# Fitting a minibinder to a helical face of an OmpH family protein

The target is an OmpH family outer membrane protein from Chromatiales: MTLPWVGAQAEDYKLGVVNVQALLEKALEISGVPGNLEREFSPRDKKLVAQQAEIQKMEDKLERDTAVMSDEGRRKLERDIQSEKRDLKRASTEFREDVNIRKNELLAKIQKNVMAVIKVVAKDEKFDMIFGEGVVFGAARVDVTKSILGRYREMYGK

The starting design is an 87-residue minibinder: SESIEEIIDEILFYFHLELQQNIDDDDDDDESVFEIMYKIYKAAEKGDIEEIKNILSGVDLSDEARKIVDKFLEMLEKVFEEQEKQQ

Here is the predicted structure of the unmutated complex.
């Protein structure tokens, strides 16, 4: 009596596919990054808009009052306008740079947290591989984007 | 728990950030992002969504940026309508 060959079975692998771009976009929202940026930078943004409003008032005065201003008064106003324009341009550049630095810092943190969540889900659900890029097609049953977002919300959501 | 004014301010902040990503401020012949935003803030004080649309029609945006800006315009229009009902 011979026993069947048990070791001839092929092993099944558990594979997942994730839309990394969609995952990162949603993870940014879940983590409150848009609200954090707004709270941090809105006071500076409003101050810069008010600075533009003051420049506009000065330009309106120059246009309105040129014919009745002394030469000295007109030249002073013109210098003050140009000085304020230079100051605003410099502050605008600094604002943009500061927002971009902060946004990149927050994005790097979100990317790290997303990778941690993917590893947790892979271990808990016994995935052998999870693919993020270079996938031409993934059926809905292997798409784990929602599952990873759900866990992300548990671990990092408010 | 946000007031209508706070919601408008949040939308306008993200308008500003989107424009900064898509407009080259270093071009001497073009309006700066802050000049554009000043005009938008002035129009928003009046609740004038059509003026905001006119301002943005003159801005050179990619197709993708235009779609995002259009979403913010829709949100802003709804908030203006809600603000009008409270008066």
């Amino acid at each position: 009596m011979t026993l069947p060959w048990v070791g001839a079975q092929a092993e099944d692998y558990k594979l997942g596919v994730v839309n990394v771009q969609a995952l990162l976009e949603k993870a940014l929202e879940i983590s409150g990054v848009p609200g954090n940026l707004e709270r941090e930078f809105s006071p500076r943004d409003k101050k810069l808009v008010a600075q533009q409003a003051e420049i506009q008032k000065m330009e309106d005065k120059l246009e309105r009052d040129t014919a009745v201003m002394s030469d000295e008064g007109r030249r002073k106003l013109e210098r003050d306008i140009q000085s304020e324009k230079r100051d605003l341009k410099r502050a605008s550049t600094e604002f943009r740079e500061d927002v971009n630095i902060r946004k990149n810092e927050l994005l790097a943190k979100i990317q790290k947290n997303v990778m941690a969540v993917i590893k947790v889900v892979a271990k808990d659900e016994k995935f052998d591989m999870i693919f993020g890029e270079g996938v031409v097609f993934g059926a809905a049953r292997v798409d784990v984007t929602k599952s990873i977002l759900g866990r992300y919300r548990e671990m990092y959501g408010k | 728990s946000e007031s209508i004014e706070e919601i408008i301010d949040e939308i306008l902040f993200y308008f500003h950030l989107e424009l900064q990503q898509n407009i080259d401020d270093d071009d001497d012949d073009d309006e700066s992002v802050f000049e554009i935003m000043y005009k938008i803030y002035k129009a928003a004080e009046k609740g004038d969504i059509e003026e905001i649309k006119n301002i943005l029609s003159g801005v050179d945006l990619s197709d993708e940026a235009r779609k995002i800006v259009d979403k913010f315009l829709e949100m802003l229009e709804k908030v203006f309508e809600e603000q009008e009902k409270q008066q």

The site lies on the target's helices, where hydrophobic L37, F41, L48, V49 and F95 sit among charged residues such as E38, D45, K46 and R96. The binder meets it mainly with helices 1 and 2. All structures and outcomes here are a model's predictions, unverified by measurement. Each step is compared with the baseline, the best design so far.

## Across the binder's two contact helices

The first step is Q21→N, in helix 1, where the glutamine only grazes target K103. The replacement is classified as affinity-enhancing in the model and enters the baseline. The shorter asparagine brushes target R96, and binder D9 stops packing on target K46 but keeps its salt bridge. These marginal changes do not explain the gain.

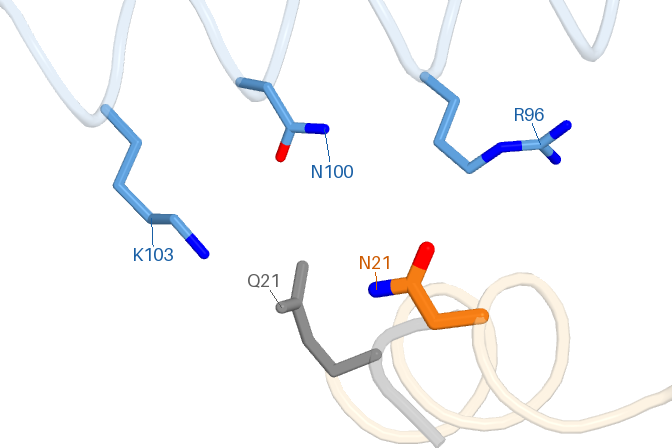
Q21→N near target R96, N100 and K103, with the old side chain gray, the new one orange and target residues blue. Each close-up shows one of several predicted models, with close polar atoms joined by dashes; some don't hold up in repeat predictions, and the text doesn't count them.

Next comes Y14→H/F34→G/E35→V. Binder Y14 rests on target P34 and hydrogen-bonds to its backbone, F34 covers target L48, V49, Q52, L88 and S92, and E35 touches target Q52 near E59. The combination is likely a setback, and is dropped. No reliable binding pose emerges. Glycine may weaken helix 2, but the three effects cannot be separated.

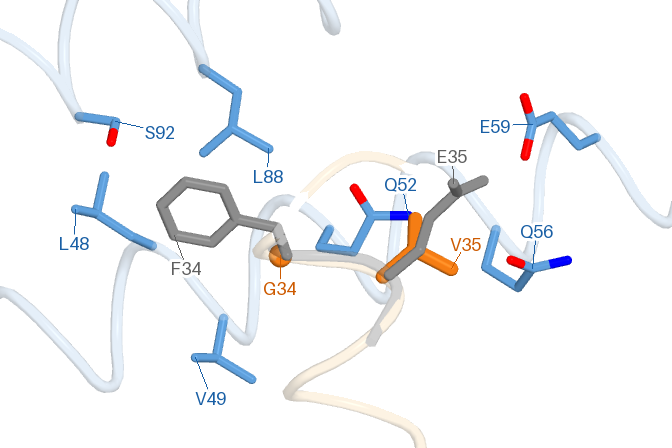
F34→G/E35→V laid onto the baseline pose, near target L48, V49, Q52 and E59.

E10→A/Q20→R/Y38→W changes binder residues that lie against target E38, R96 and A53, respectively. This variant is predicted to bind far worse than the baseline and is discarded. Its placement is uncertain. Arginine could repel target R96, and tryptophan could crowd the target helix, though neither is tested alone.

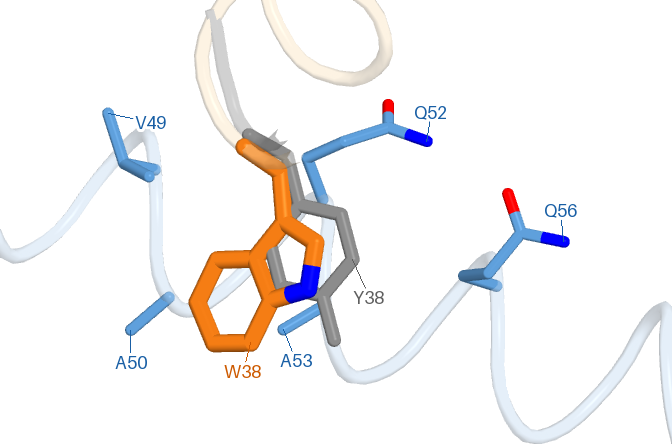
Y38→W laid onto the baseline pose, facing target V49, Q52, A53 and Q56.

F13→N replaces a helix 1 ring that nestles among target L37, E38, F41, S42 and D45. With asparagine here, the binder's hold is expected to loosen greatly, so F13 stays. The model cannot dock the variant convincingly. A small amide probably cannot cover the nonpolar surface that the ring buries.

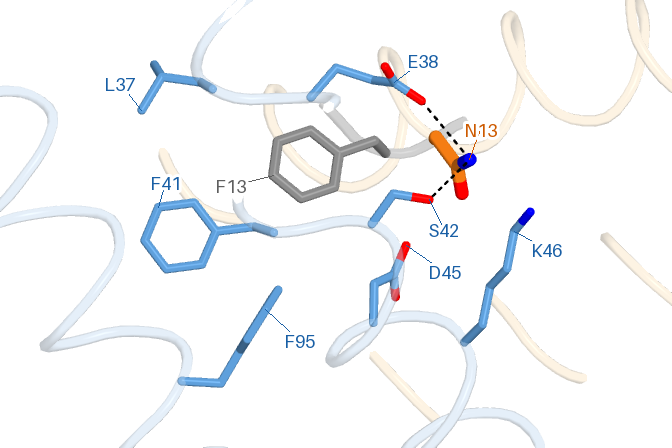
F13→N among target L37, E38, F41, S42 and D45.

## The charged edges of the site

D9→S removes the binder's salt bridge to target K46. The computed classification is affinity-neutral, and the baseline is unchanged. Serine hydrogen-bonds to target E38, while binder Y14 picks up contact with target L37. Exposed salt bridges often contribute little because water competes for both charges, so these new contacts may be enough to compensate.

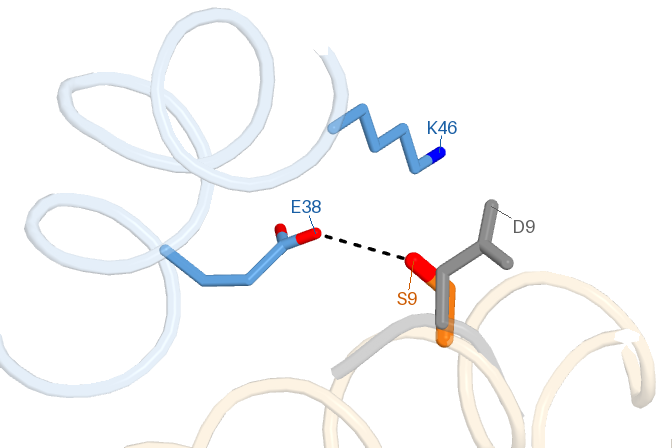
D9→S beside target E38 and K46.

In helix 2, E35→Q neutralizes a glutamate that leans on target Q52, close to the negative charge of target E59. It is likely a wash and is not adopted. Glutamine keeps the Q52 contact without the clash of charges, which suggests that this repulsion costs little.

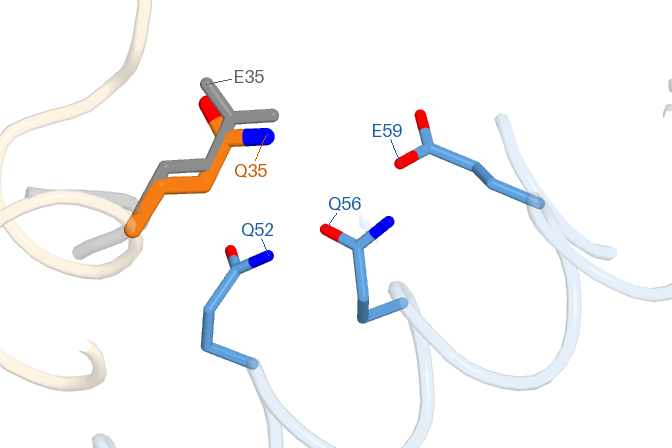
E35→Q near target Q52, Q56 and E59.

D9→Y puts an aromatic ring in place of the aspartate paired with target K46. The model rates this variant a worse binder than the baseline, and D9 is retained. No dependable pose is found. Since serine also gives up the salt bridge without penalty, the ring's bulk or greasiness is the more plausible problem.

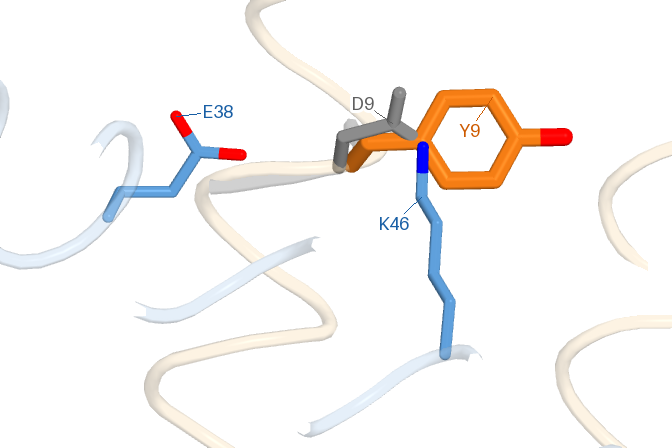
D9→Y beside target E38 and K46.

D9→H/E10→D/Y41→F alters that same partner of target K46, along with binder E10, which touches target E38, and binder Y41, which rests on target V49 and hydrogen-bonds to D45. With all three present, the predicted hold loosens, and none is kept. The arrangement of the complex is unresolved. A ring at position 9 may again be unwelcome, and phenylalanine lacks the hydroxyl that bonds to D45, but no single cause is isolated.

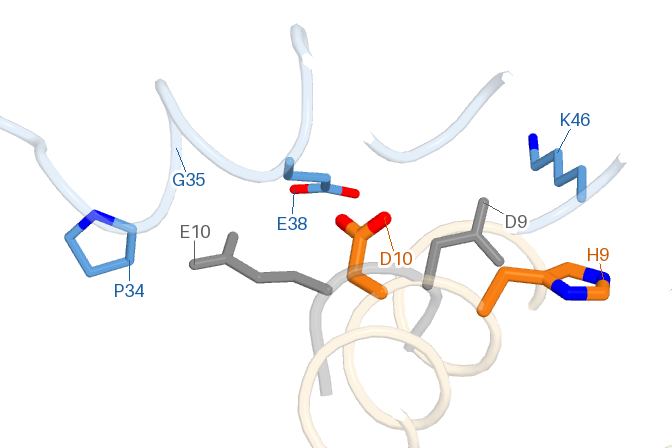
D9→H/E10→D near target P34, G35, E38 and K46.

E10→W swaps the glutamate lying against target E38 for the largest side chain. Its predicted class is affinity-reducing, so the baseline stands. The variant has no trustworthy pose. An indole may simply be too large and nonpolar for a spot beside a charged residue.

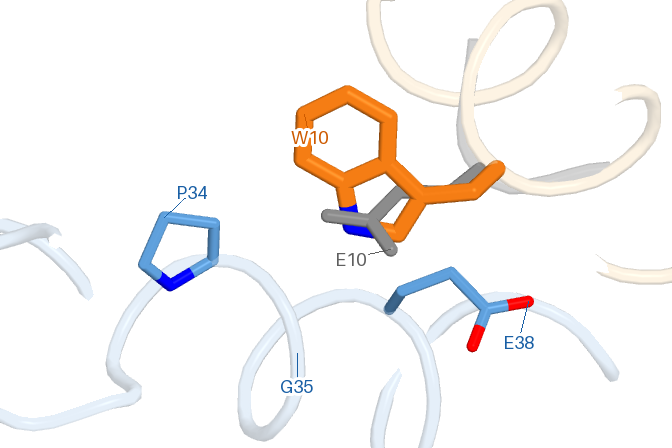
E10→W facing target P34, G35 and E38.

E35→L makes the binder residue next to target Q52 and E59 hydrophobic. This is likely a large setback, and it is set aside. The model again fails to settle on a placement. Glutamine removes the same charge harmlessly, so the position seems to need a polar tip, which suits its polar neighbors on the target.

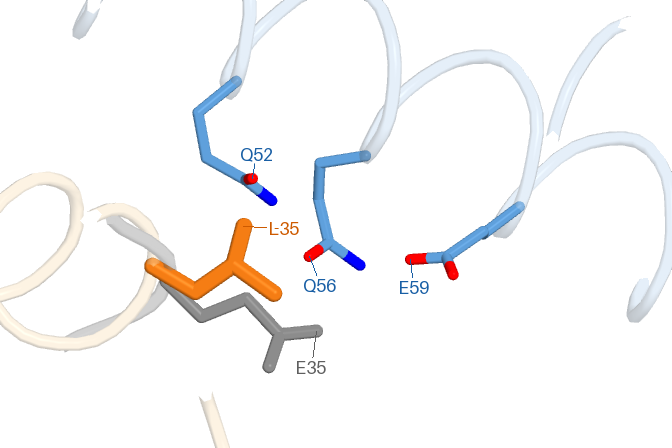
E35→L laid onto the baseline pose, near target Q52, Q56 and E59.

## Helix 2 and the surface around target Q52

Y38→V shrinks a binder side chain whose only steady contact is now target A53. The variant is computed to be a better binder and becomes the baseline. Valine fits against target V49, Q52 and A53, although binder F13 loses touch with target L37 and binder Y41 loses its hydrogen bond to target D45. A compact side chain probably lets the helices sit more snugly, which also fits the poor showing of the tryptophan-containing variant.

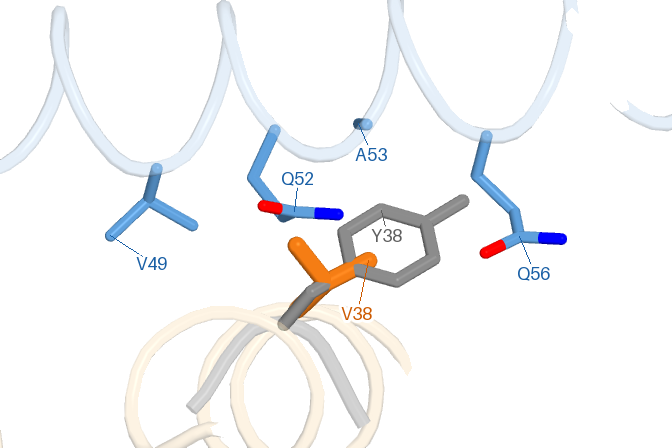
Y38→V facing target V49, Q52, A53 and Q56.

F34→N removes a binder ring that spans target L48, V49, Q52 and S92. With asparagine in place, the modelled grip stays about the same, and the baseline keeps F34. Asparagine still touches Q52 and forms a hydrogen bond to S92, apparently a fair trade for the lost hydrophobic packing. An aromatic residue at an interface is not always essential.

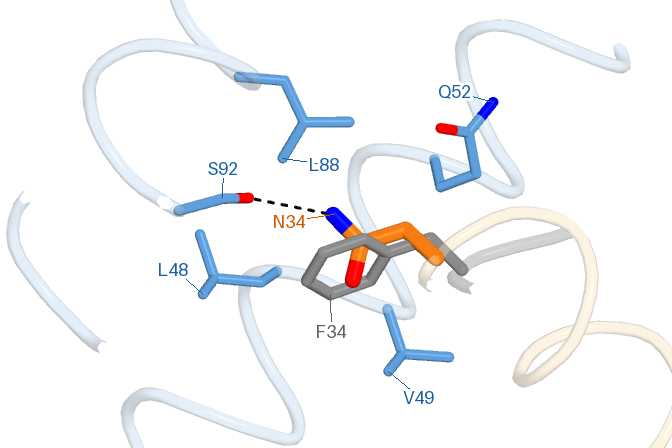
F34→N among target L48, V49, Q52, L88 and S92.

F34→N/E35→K/V69→A removes that ring again, reverses the charge of the binder residue touching target Q52, and trims a helix 4 valine with no lasting target contact. The set is classified as affinity-enhancing in the model, and all three replacements carry forward. N34 touches target Q52, K35 reaches target Q52 and Q56, and A69 remains off the interface. Binder D30 gains a salt bridge to target R96, and binder E31 gains one to target K85 while also nearing the like-charged E59.

Since F34→N alone is predicted to be neutral, the gain probably involves the other replacements. A long, positive lysine plausibly suits the region near target E59, but the credit belongs to the group.

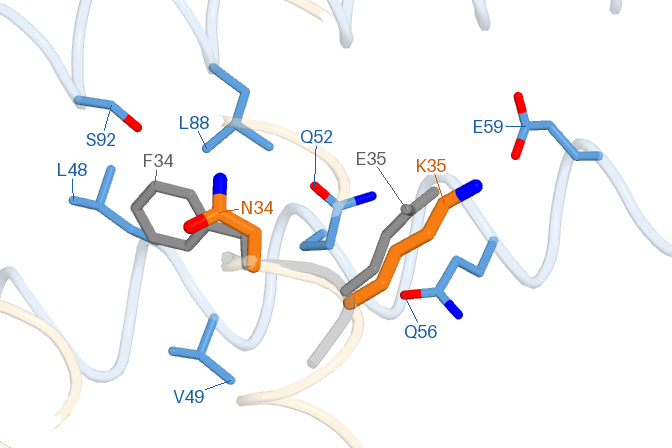
F34→N/E35→K near target Q52, Q56, E59 and S92.

## Helix 1 and the surface around target F95

Q20→L replaces a binder glutamine that lies along target R96. It is likely an improvement and joins the baseline. Leucine contacts both target F95 and R96, while binder H16 gains packing on target L48 and binder N34 a hydrogen bond to target S92. An aromatic ring and the hydrocarbon stem of an arginine presumably make good surroundings for leucine. The amino acid that fares badly at position 35 has a nonpolar partner here.

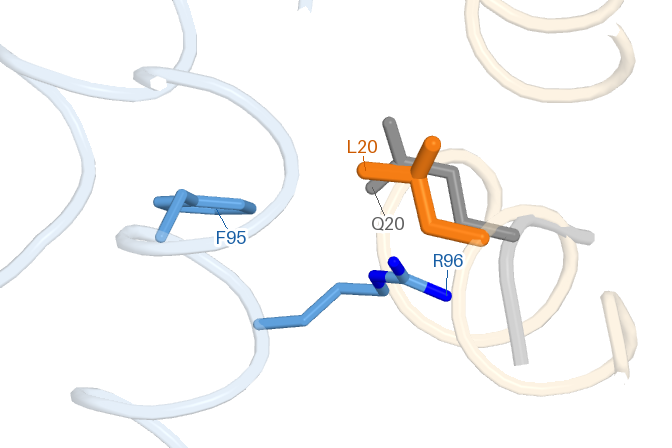
Q20→L beside target F95 and R96.

In Y14→F/L17→V/I55→T, binder Y14 gives up the hydroxyl that can bond to the backbone of target P34, L17 is the residue touching target V99, and I55 sits in helix 3 without a stable target contact. The variant is predicted to bind about as well as the baseline and is not carried forward. F14 lies on target P34 and L37, V17 meets target F95 and V99, and T55 stays clear. Among other shifts, binder N21 hydrogen-bonds to target N100, and binder F13 exchanges target S42 for V99. The added contacts may offset the lost hydrogen bond.

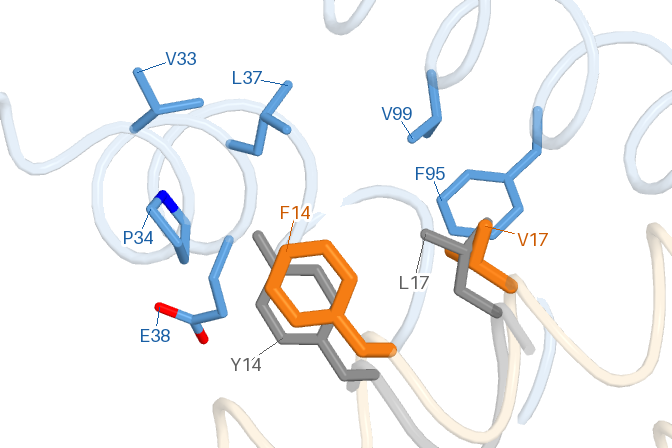
Y14→F/L17→V near target P34, L37, F95 and V99.

F13→L/D27→N/M37→E changes the binder ring set among target L37, E38, F41, S42, D45 and F95, an aspartate salt-bridged to target K89, and a methionine just skimming target V49. With these present, the hold is expected to loosen sharply, and the baseline is kept. L13 no longer reaches L37 or S42, and N27 offers K89 a backbone hydrogen bond in place of the salt bridge. Binder E37 packs on V49 but brings its negative charge close to target D45. Binder H16 and L20 also lose their contacts with target L48 and F95, respectively. Thinner packing and poorer charge pairing probably both contribute.

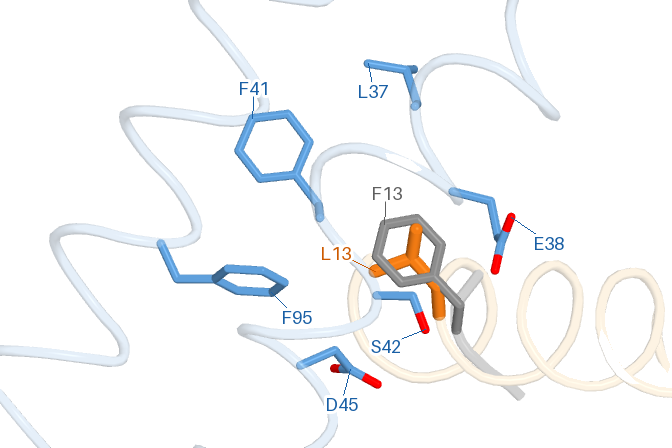
F13→L among target L37, E38, F41, S42, D45 and F95.

## The interface as a whole

The best design carries Q20→L/Q21→N/F34→N/E35→K/Y38→V/V69→A and is predicted to bind far better than the start, with a confidently modelled interface. Its sequence is: SESIEEIIDEILFYFHLELLNNIDDDDDDDESVNKIMVKIYKAAEKGDIEEIKNILSGVDLSDEARKIADKFLEMLEKVFEEQEKQQ

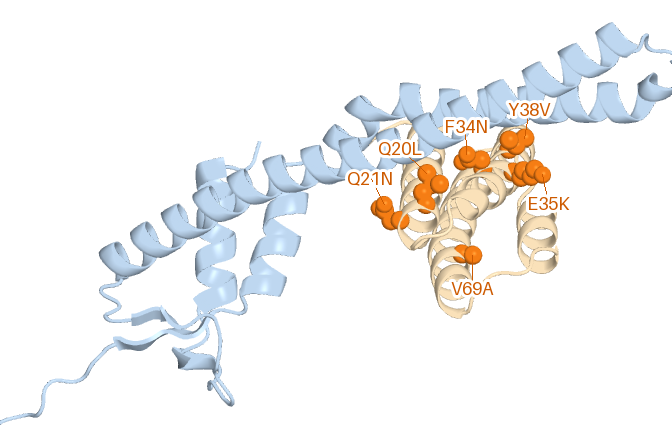
The final complex, with the target pale blue, the binder pale orange and side chains that differ from the start as orange spheres.

On binder helix 1, the predictions favor a large hydrophobic anchor, F13, against target L37, F41 and F95, extended by L17 on target V99 and L20 on target F95 and R96. Asparagine is preferred to glutamine at 21, for unclear reasons. On helix 2, they favor compact valine at 38 and a polar or charged side chain at 35, while 34 accepts either phenylalanine or asparagine.

Around this core, the final model has binder H16 and Y41 hydrogen-bonding to target D45. Acidic binder residues pair with the target's positive charges: D9 with K46, D27 and D28 with K89, D30 with R96, and E31 with K85.

The predictions argue against asparagine at binder position 13, bulky aromatics at 9 or 10, and leucine at 35. On weaker evidence from combined replacements, they also discourage tryptophan at 38, a positive charge facing target R96, and an added negative charge beside target D45.